The surface this antibody covers belongs to a helix-turn-helix transcriptional regulator from Pseudomonadota. It takes in greasy and polar helical side chains, exposed backbone, and several charged residues. Nothing here is measured in the lab: all structures and outcomes are computational, predicted by a model.

The target: MKVFSNPDRLLLLCQLSQGERRVGELQELVGIGQPTLSQQLGVLREEGLVATRREGKQIHYRIASPQALAVLQVLYEQFCDQPKGEATC

The starting antibody Fv: VH: QVQLVQSGAEVKKPGASVKVSCKASGYTFTSLRIHWVRQAPGQGLEWMGTIRPNDGTANYAQKFQGRVSMTRDTSTSTVYMELSSLRYEDTAVYYCAREAIVIVESGGYQLKRVVDYWGQGTLVTVSS VL: QSVLTQPASVSGSPGQSITISCTGTSSDVGLISSLSWYQQHPGKAPKLMIYEAINRHSGVSSRFSGSKSGNTASLTISGLQAEDEADYYCFSEPSKDVYVFGGGTKLTVL

Backbone model:
Amino acid sequence: MKVFSNPDRLLLLCQLSQGERRVGELQELVGIGQPTLSQQLGVLREEGLVATRREGKQIHYRIASPQALAVLQVLYEQFCDQPKGEATC
Amino acid sequence: QVQLVQSGAEVKKPGASVKVSCKASGYTFTSLRIHWVRQAPGQGLEWMGTIRPNDGTANYAQKFQGRVSMTRDTSTSTVYMELSSLRYEDTAVYYCAREAIVIVESGGYQLKRVVDYWGQGTLVTVSS
Amino acid sequence: QSVLTQPASVSGSPGQSITISCTGTSSDVGLISSLSWYQQHPGKAPKLMIYEAINRHSGVSSRFSGSKSGNTASLTISGLQAEDEADYYCFSEPSKDVYVFGGGTKLTVL
Repeated sequence: MKVFSNPDRLLLLCQLSQGERRVGELQELVGIGQPTLSQQLGVLREEGLVATRREGKQIHYRIASPQALAVLQVLYEQFCDQPKGEATC
Repeated sequence: QVQLVQSGAEVKKPGASVKVSCKASGYTFTSLRIHWVRQAPGQGLEWMGTIRPNDGTANYAQKFQGRVSMTRDTSTSTVYMELSSLRYEDTAVYYCAREAIVIVESGGYQLKRVVDYWGQGTLVTVSS
Repeated sequence: QSVLTQPASVSGSPGQSITISCTGTSSDVGLISSLSWYQQHPGKAPKLMIYEAINRHSGVSSRFSGSKSGNTASLTISGLQAEDEADYYCFSEPSKDVYVFGGGTKLTVL
């Protein structure tokens, strides 16, 4: 569960829970700039929580762990679906 | 066992207000949104709005903006819908319904919202 | 509102298959892909049948199936039975935190 303790990683998981995203979309949705964005996505991928696919020159991220979503499912209303903020789910 | 139990039928005069309650049990009340939906006699279902029980934030259908108020009491796990300035056409069965968050697999794993449990309905009759 | 359009009525004989359509007024893929179907018998609250266009809710007979194509979602009932006679509604979220029902379809089993 230490993966969920980082606010940036939590916001990324919230966005990816809604569907597959390109890196640029994630940056816009969560407001996390480089190199932090790439670092946090790397941690998520190393932990097996997200997976990538290439489409041309673009890299898409998606949730790969149903266990990760089960945790988010419990927390969703309080952490992912905020009325106003830089990132929302 | 998830349950949504609504208050009893009401008879009101035009111009009055009505407040319908919906008591939730069998799940964590603050974790899921509640919808209000009405159905006039012989008519279809009409969405009225939603409330987030965790912070009380509500969203209303444009048609009801200004006449509807949705509130909650977390200590009793109860949501309320109040409709003011009642007219004859407000005669309807009023339902509360719970919105669950479910996991689906579609190009990866995703969280989706679905309205899955309904209260029994509350008849509100507006007559003179 | 005409965001989601359903036929007013459909009918079929026991044992046959019938399909109820729900057509969106926009080509927004999210409107149709996030759509739910509800069954309502007279005097009863609606019951969730299908969510996210194609997924059967727990306890719903496999005779009910959902599909989508373009801006139209469809509910198909195979092996039609007398108890399937009810009103059917589609429901979706055309914009964030704004929801709408279709007008409803009365299914008659002849």

Antibody residues are marked VH or VL and numbered sequentially along each chain; unmarked residues are the target's. Each candidate is made from, and compared with, the working design, meaning the best so far.

What happens with proline in place of VH Asn54 and arginine in place of VH Leu111? The asparagine hydrogen-bonds to Glu77's backbone. The leucine makes backbone hydrogen bonds to Ser17 and Gln18 and nestles against Leu69, Leu72, Gln73 and Tyr76.

Result: The candidate scores below the starting design, with no reliable pose. A charge probably suits that greasy pocket poorly, though proline also removes a hydrogen-bond donor.

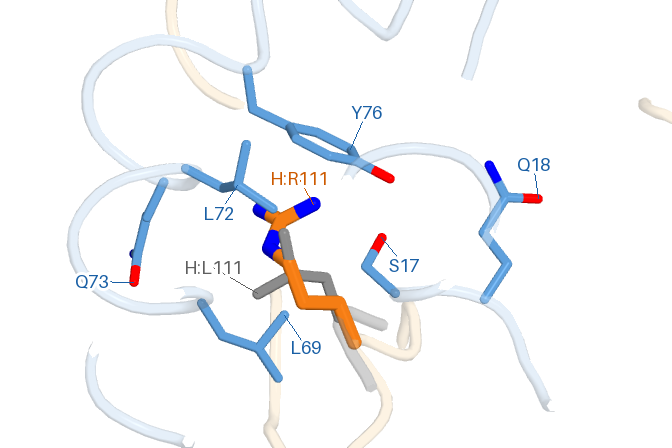
Arginine in place of VH Leu111 near Leu69, Leu72 and Tyr76, with the old side chain gray, the new orange and target residues blue. Dashes in these pictures mark polar contacts in a single prediction; the text follows the consensus of the predictions, so the two can differ.

How about tyrosine in place of VH Leu32 and arginine in place of VH Gly107? The leucine has no lasting target contact, and the glycine grazes Glu20 and Arg62.

Result: The calculation favors this pair, which becomes the working design. The arginine forms a salt bridge with Glu20, plausibly outweighing repulsion from nearby Arg53. The tyrosine makes no steady contact but could help indirectly.

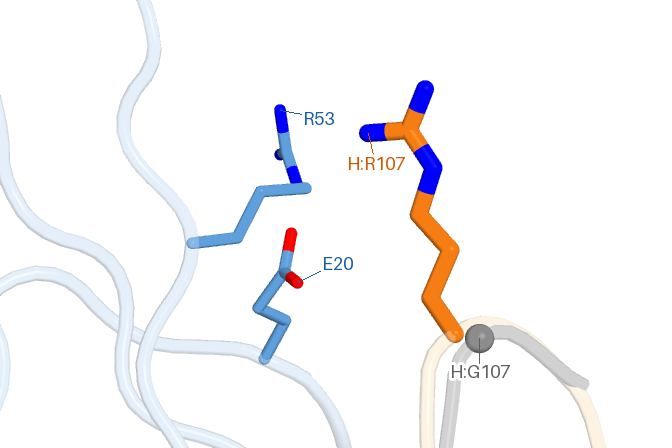
Arginine in place of VH Gly107, with Glu20 and Arg53.

What does lysine do in place of both VH Arg52 and VH Tyr109? The arginine forms a salt bridge with Glu77, hydrogen-bonds to the Glu77 and Asp81 backbones, and touches Pro83. The tyrosine pairs backbones with Ile63 and rests on Ala64 and Pro66.

Result: It scores far below the working design and finds no dependable placement. Losing either the ring's broad surface or arginine's hydrogen bonding could be responsible.

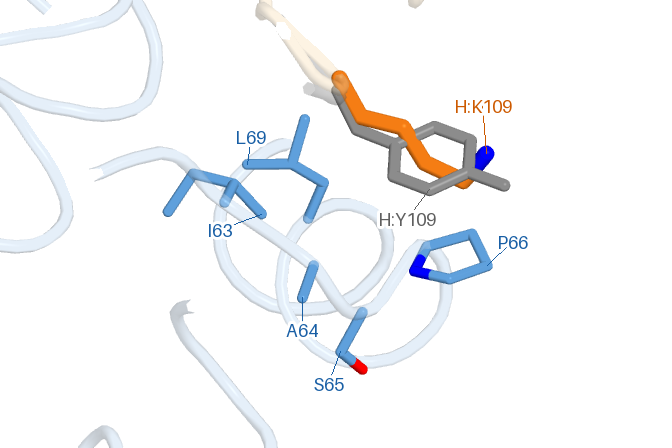
Lysine in place of VH Tyr109, overlaid on the earlier pose beside Ile63, Ala64 and Pro66.

What of valine in place of VH Ile103 and histidine in place of VL Lys96? The isoleucine lies against Leu69, Ala70 and Gln73, while the lysine pairs with Asp81.

Result: The calculation disfavors it. Valine reaches only Leu69, and histidine merely brushes Asp81. Histidine is mostly neutral, so the lost salt bridge is a plausible cost.

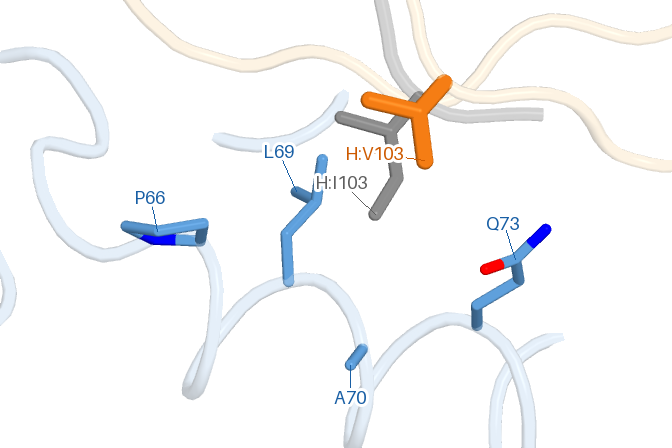
Valine in place of VH Ile103, with Leu69, Ala70 and Gln73.

How does lysine in place of VH Arg52 fare alongside aspartate in place of VH Gly108? The arginine holds Glu77 and Asp81; the glycine skims Arg62 and Ile63.

Result: This scores below the working design. Lysine keeps only a salt bridge to Asp81. Aspartate touches Arg62 but brings like charge near Glu20, and VH Tyr109 loses its backbone bond to Ile63, suggesting a shifted loop.

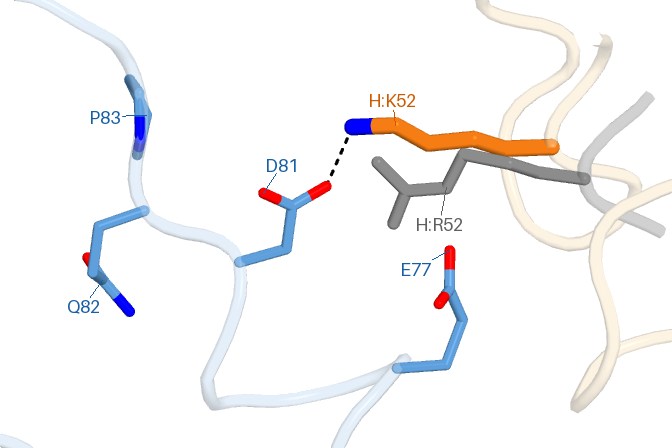
Lysine in place of VH Arg52, with Glu77 and Asp81.

What about isoleucine in place of VH Thr30 and phenylalanine in place of VH Leu111? The threonine grazes Glu77 and Gln78, and the leucine fills the pocket around Leu72.

Result: The two designs score about level, and the working design stays. Phenylalanine keeps the packing and the Ser17 bond, so the pocket appears to accept a ring. The Gln18 bond and VL Lys96's salt bridge disappear, and the isoleucine has no steady contact.

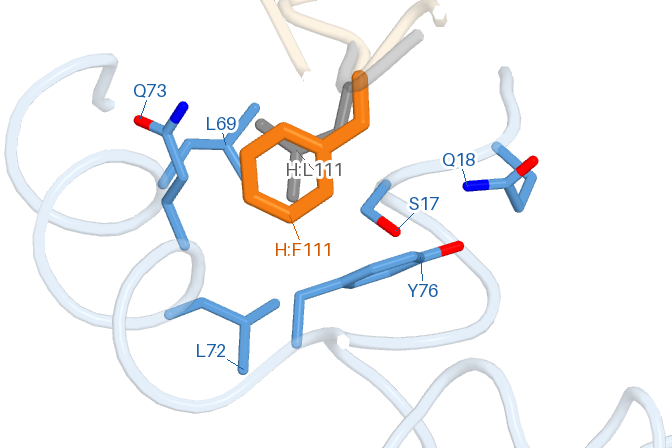
Phenylalanine in place of VH Leu111, with Ser17, Leu69, Leu72 and Tyr76.

What comes of serine in place of VH Arg52 and asparagine in place of VH Tyr109? The arginine engages Glu77 and Asp81, and the tyrosine Ile63, Ala64 and Pro66.

Result: The pair is strongly disfavored, and its pose is uncertain. These smaller, neutral side chains presumably replace neither the charge nor the aromatic surface.

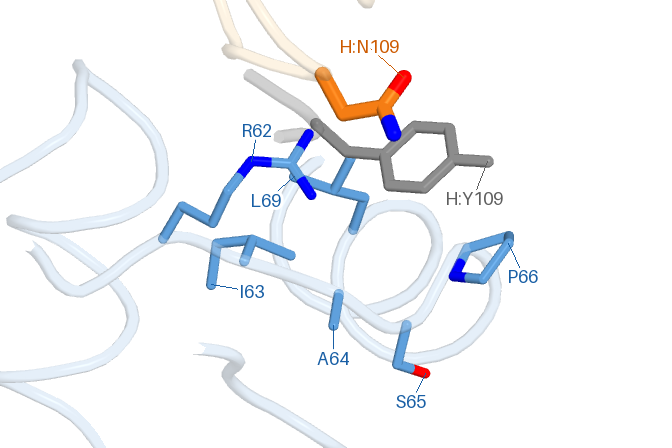
Asparagine in place of VH Tyr109, with Ile63, Ala64 and Pro66.

And valine in place of VH Asp55 with tyrosine in place of VH Lys112? The aspartate lightly touches Pro83, as the lysine does Gln18.

Result: The candidate scores far below the working design, without a trustworthy pose. Such faint contacts do not explain this; the residues may support their loops' shapes.

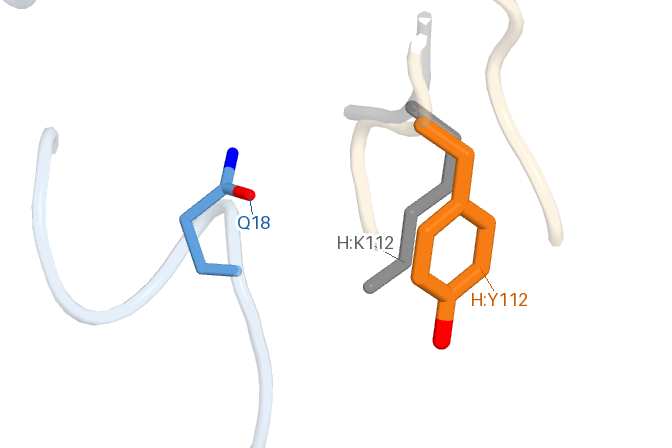
Tyrosine in place of VH Lys112, beside Gln18.

How do lysine in place of VH Arg33 and asparagine in place of VH Gly108 compare? The arginine bridges Glu77 and Asp81, while the glycine sits lightly by Arg62 and Ile63.

Result: They are disfavored by the calculation. Lysine pairs only with Asp81, VH Arg52 loses its Glu77 salt bridge, and VH Glu99 now sits near Glu77's like charge. Asparagine meets Arg62, but VH Tyr109 again lets go of Ile63, hinting that the loop relies on glycine's flexibility.

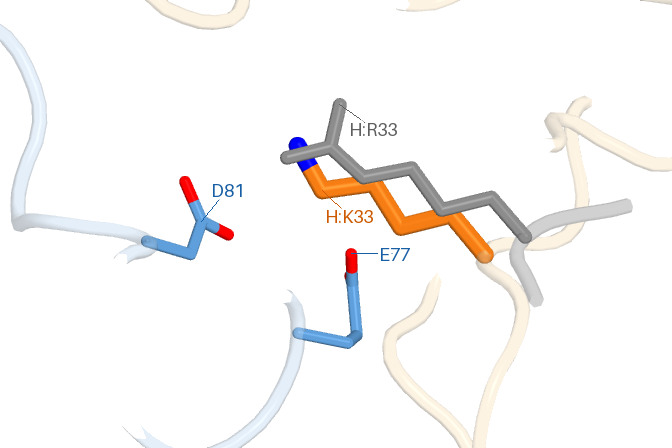
Lysine in place of VH Arg33, with Glu77 and Asp81.

What follows from serine in place of both VH Asp55 and VH Arg113? The aspartate grazes Pro83, and the arginine forms salt bridges with Glu77 and Asp81.

Result: This scores below the working design. VH Ser55 has no steady contact and VH Ser113 just brushes Pro83. Despite some new packing nearby, VH Arg33 loses its hold on Glu77, and VH Arg52 its bond to that residue's backbone, suggesting the arginines work as a network.

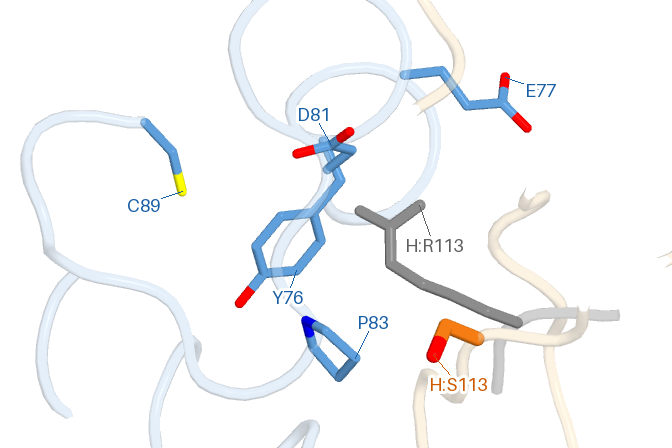
Serine in place of VH Arg113, with Glu77, Asp81 and Pro83.

What about leucine in place of VH Ile103 and tyrosine in place of VH Gly108? The isoleucine covers Leu69, Ala70 and Gln73; the glycine only skims Arg62 and Ile63.

Result: The calculation strongly disfavors them. Leucine touches only Leu69. Tyrosine lies against Gly19, Glu20 and Arg62 and bonds to Glu20's backbone, but the loop's backbone bonds to Ile63 and Gln18 vanish. The new contacts seem to come at the expense of the loop's seating.

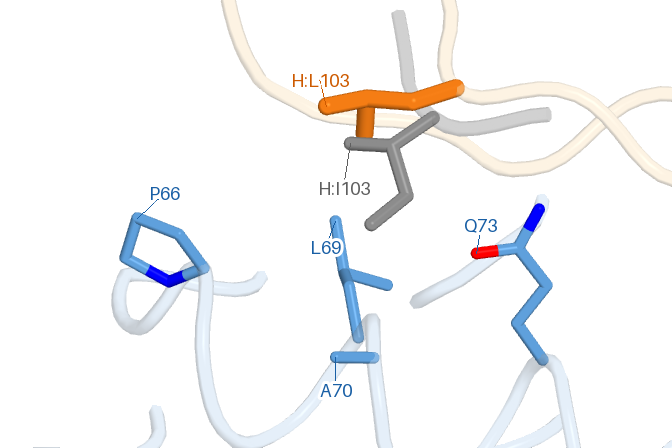
Leucine in place of VH Ile103, with Leu69, Ala70 and Gln73.

How does the loop respond to valine in place of VH Tyr109 and proline in place of VH Leu111? Besides packing, the originals pair backbones with Ile63 and Ser17, respectively.

Result: It scores far below the working design, and no convincing pose emerges. Proline lacks a backbone NH and valine offers less surface than a ring, so both anchors may suffer.

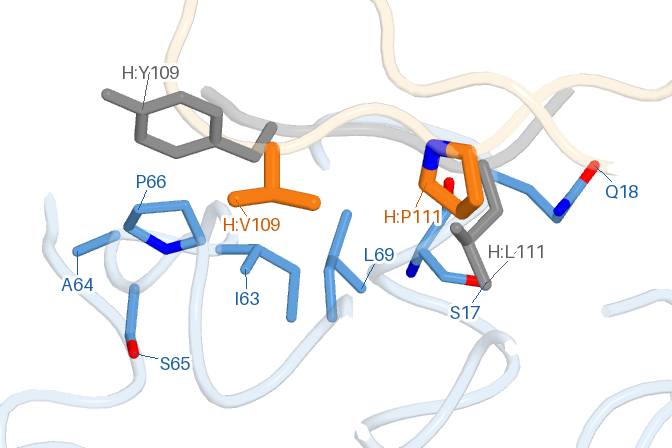
Valine in place of VH Tyr109 and proline in place of VH Leu111, overlaid on the earlier pose near Ser17 and Ile63.

What happens with methionine in place of VH Arg52 and arginine in place of VH Gln110? The original arginine engages Glu77 and Asp81, and the glutamine rests on Gln18 and Gly19.

Result: The candidate is heavily disfavored, with its placement unresolved. Methionine cannot form salt bridges, and arginine may crowd the loop; their effects cannot be separated.

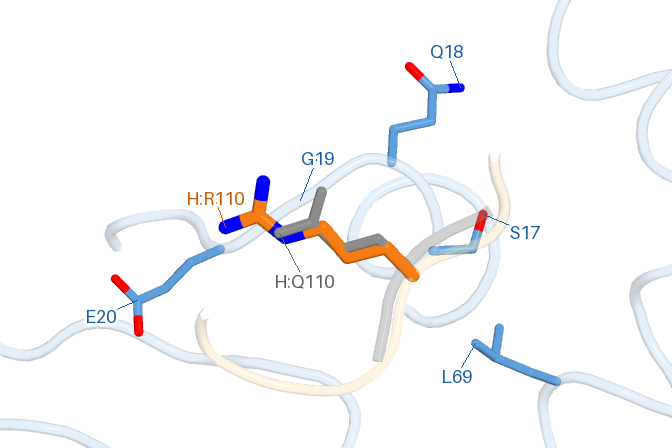
Arginine in place of VH Gln110, with Gln18 and Gly19.

What does alanine in place of VH Glu99 do by itself? The glutamate has no steady target contact.

Result: It scores above the working design and replaces it. Alanine makes no steady contact either, and VH Arg52 even loses its Glu77 salt bridge. Contacts do not explain the gain, but removing negative charge near an acidic patch might.

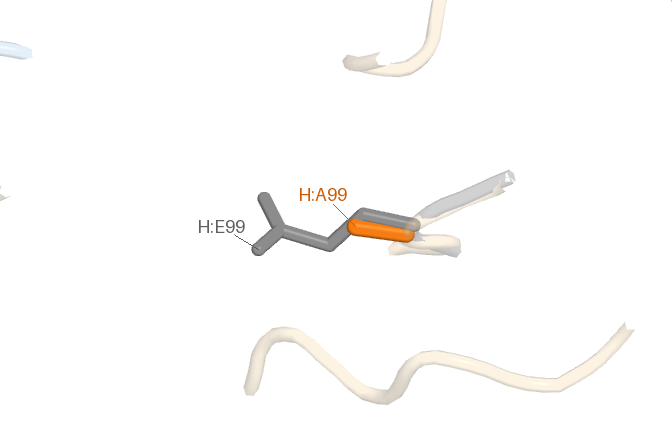
Alanine in place of VH Glu99, with no target residue close enough to draw.

What of leucine in place of VH Ile103 and isoleucine in place of VH Val104? VH Ile103 now touches Leu69 and Gln73, while the valine has no lasting contact.

Result: The calculation favors the pair, and it is carried forward. Leucine touches only Leu69 and the new isoleucine stays off the target, leaving the gain unexplained. Leucine's acceptability here points to tyrosine at VH 108 as the likelier problem earlier.

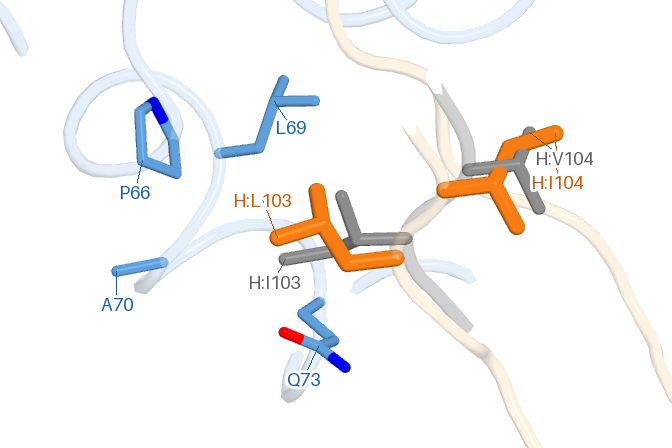
Leucine in place of VH Ile103 and isoleucine in place of VH Val104, with Leu69 and Gln73.

This is the best design overall. With VH Tyr32, Ala99, Leu103, Ile104 and Arg107, it scores far above the start and has a confidently predicted interface.

Its sequence: VH: QVQLVQSGAEVKKPGASVKVSCKASGYTFTSYRIHWVRQAPGQGLEWMGTIRPNDGTANYAQKFQGRVSMTRDTSTSTVYMELSSLRYEDTAVYYCARAAIVLIESRGYQLKRVVDYWGQGTLVTVSS VL: QSVLTQPASVSGSPGQSITISCTGTSSDVGLISSLSWYQQHPGKAPKLMIYEAINRHSGVSSRFSGSKSGNTASLTISGLQAEDEADYYCFSEPSKDVYVFGGGTKLTVL

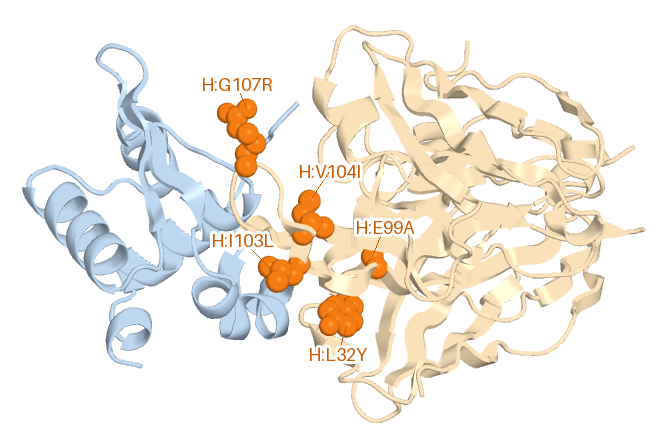
The final complex, target pale blue and antibody pale orange, with side chains changed from the start as orange spheres.

For this target, the predictions favor a VH CDR3 loop seated by backbone hydrogen bonds, from VH Ile101 to Gln73, VH Tyr109 to Ile63 and VH Leu111 to Ser17. They favor tyrosine at VH 109, leucine or phenylalanine at VH 111, an aliphatic side chain against Leu69 at VH 103, and glycine at VH 108.

They also favor positive charge facing the target's acids: VH Arg33 and VH Arg113 at Glu77 and Asp81, VL Lys96 at Asp81, and VH Arg107 at Glu20. VH Arg52 has no steady final contact, yet every candidate replacing it scores lower. Most swaps come in pairs, so these individual preferences are inferences. The calculations argue against acid at VH 99, charge or proline at VH 111, and new side-chain contacts that cost the loop its backbone bonds.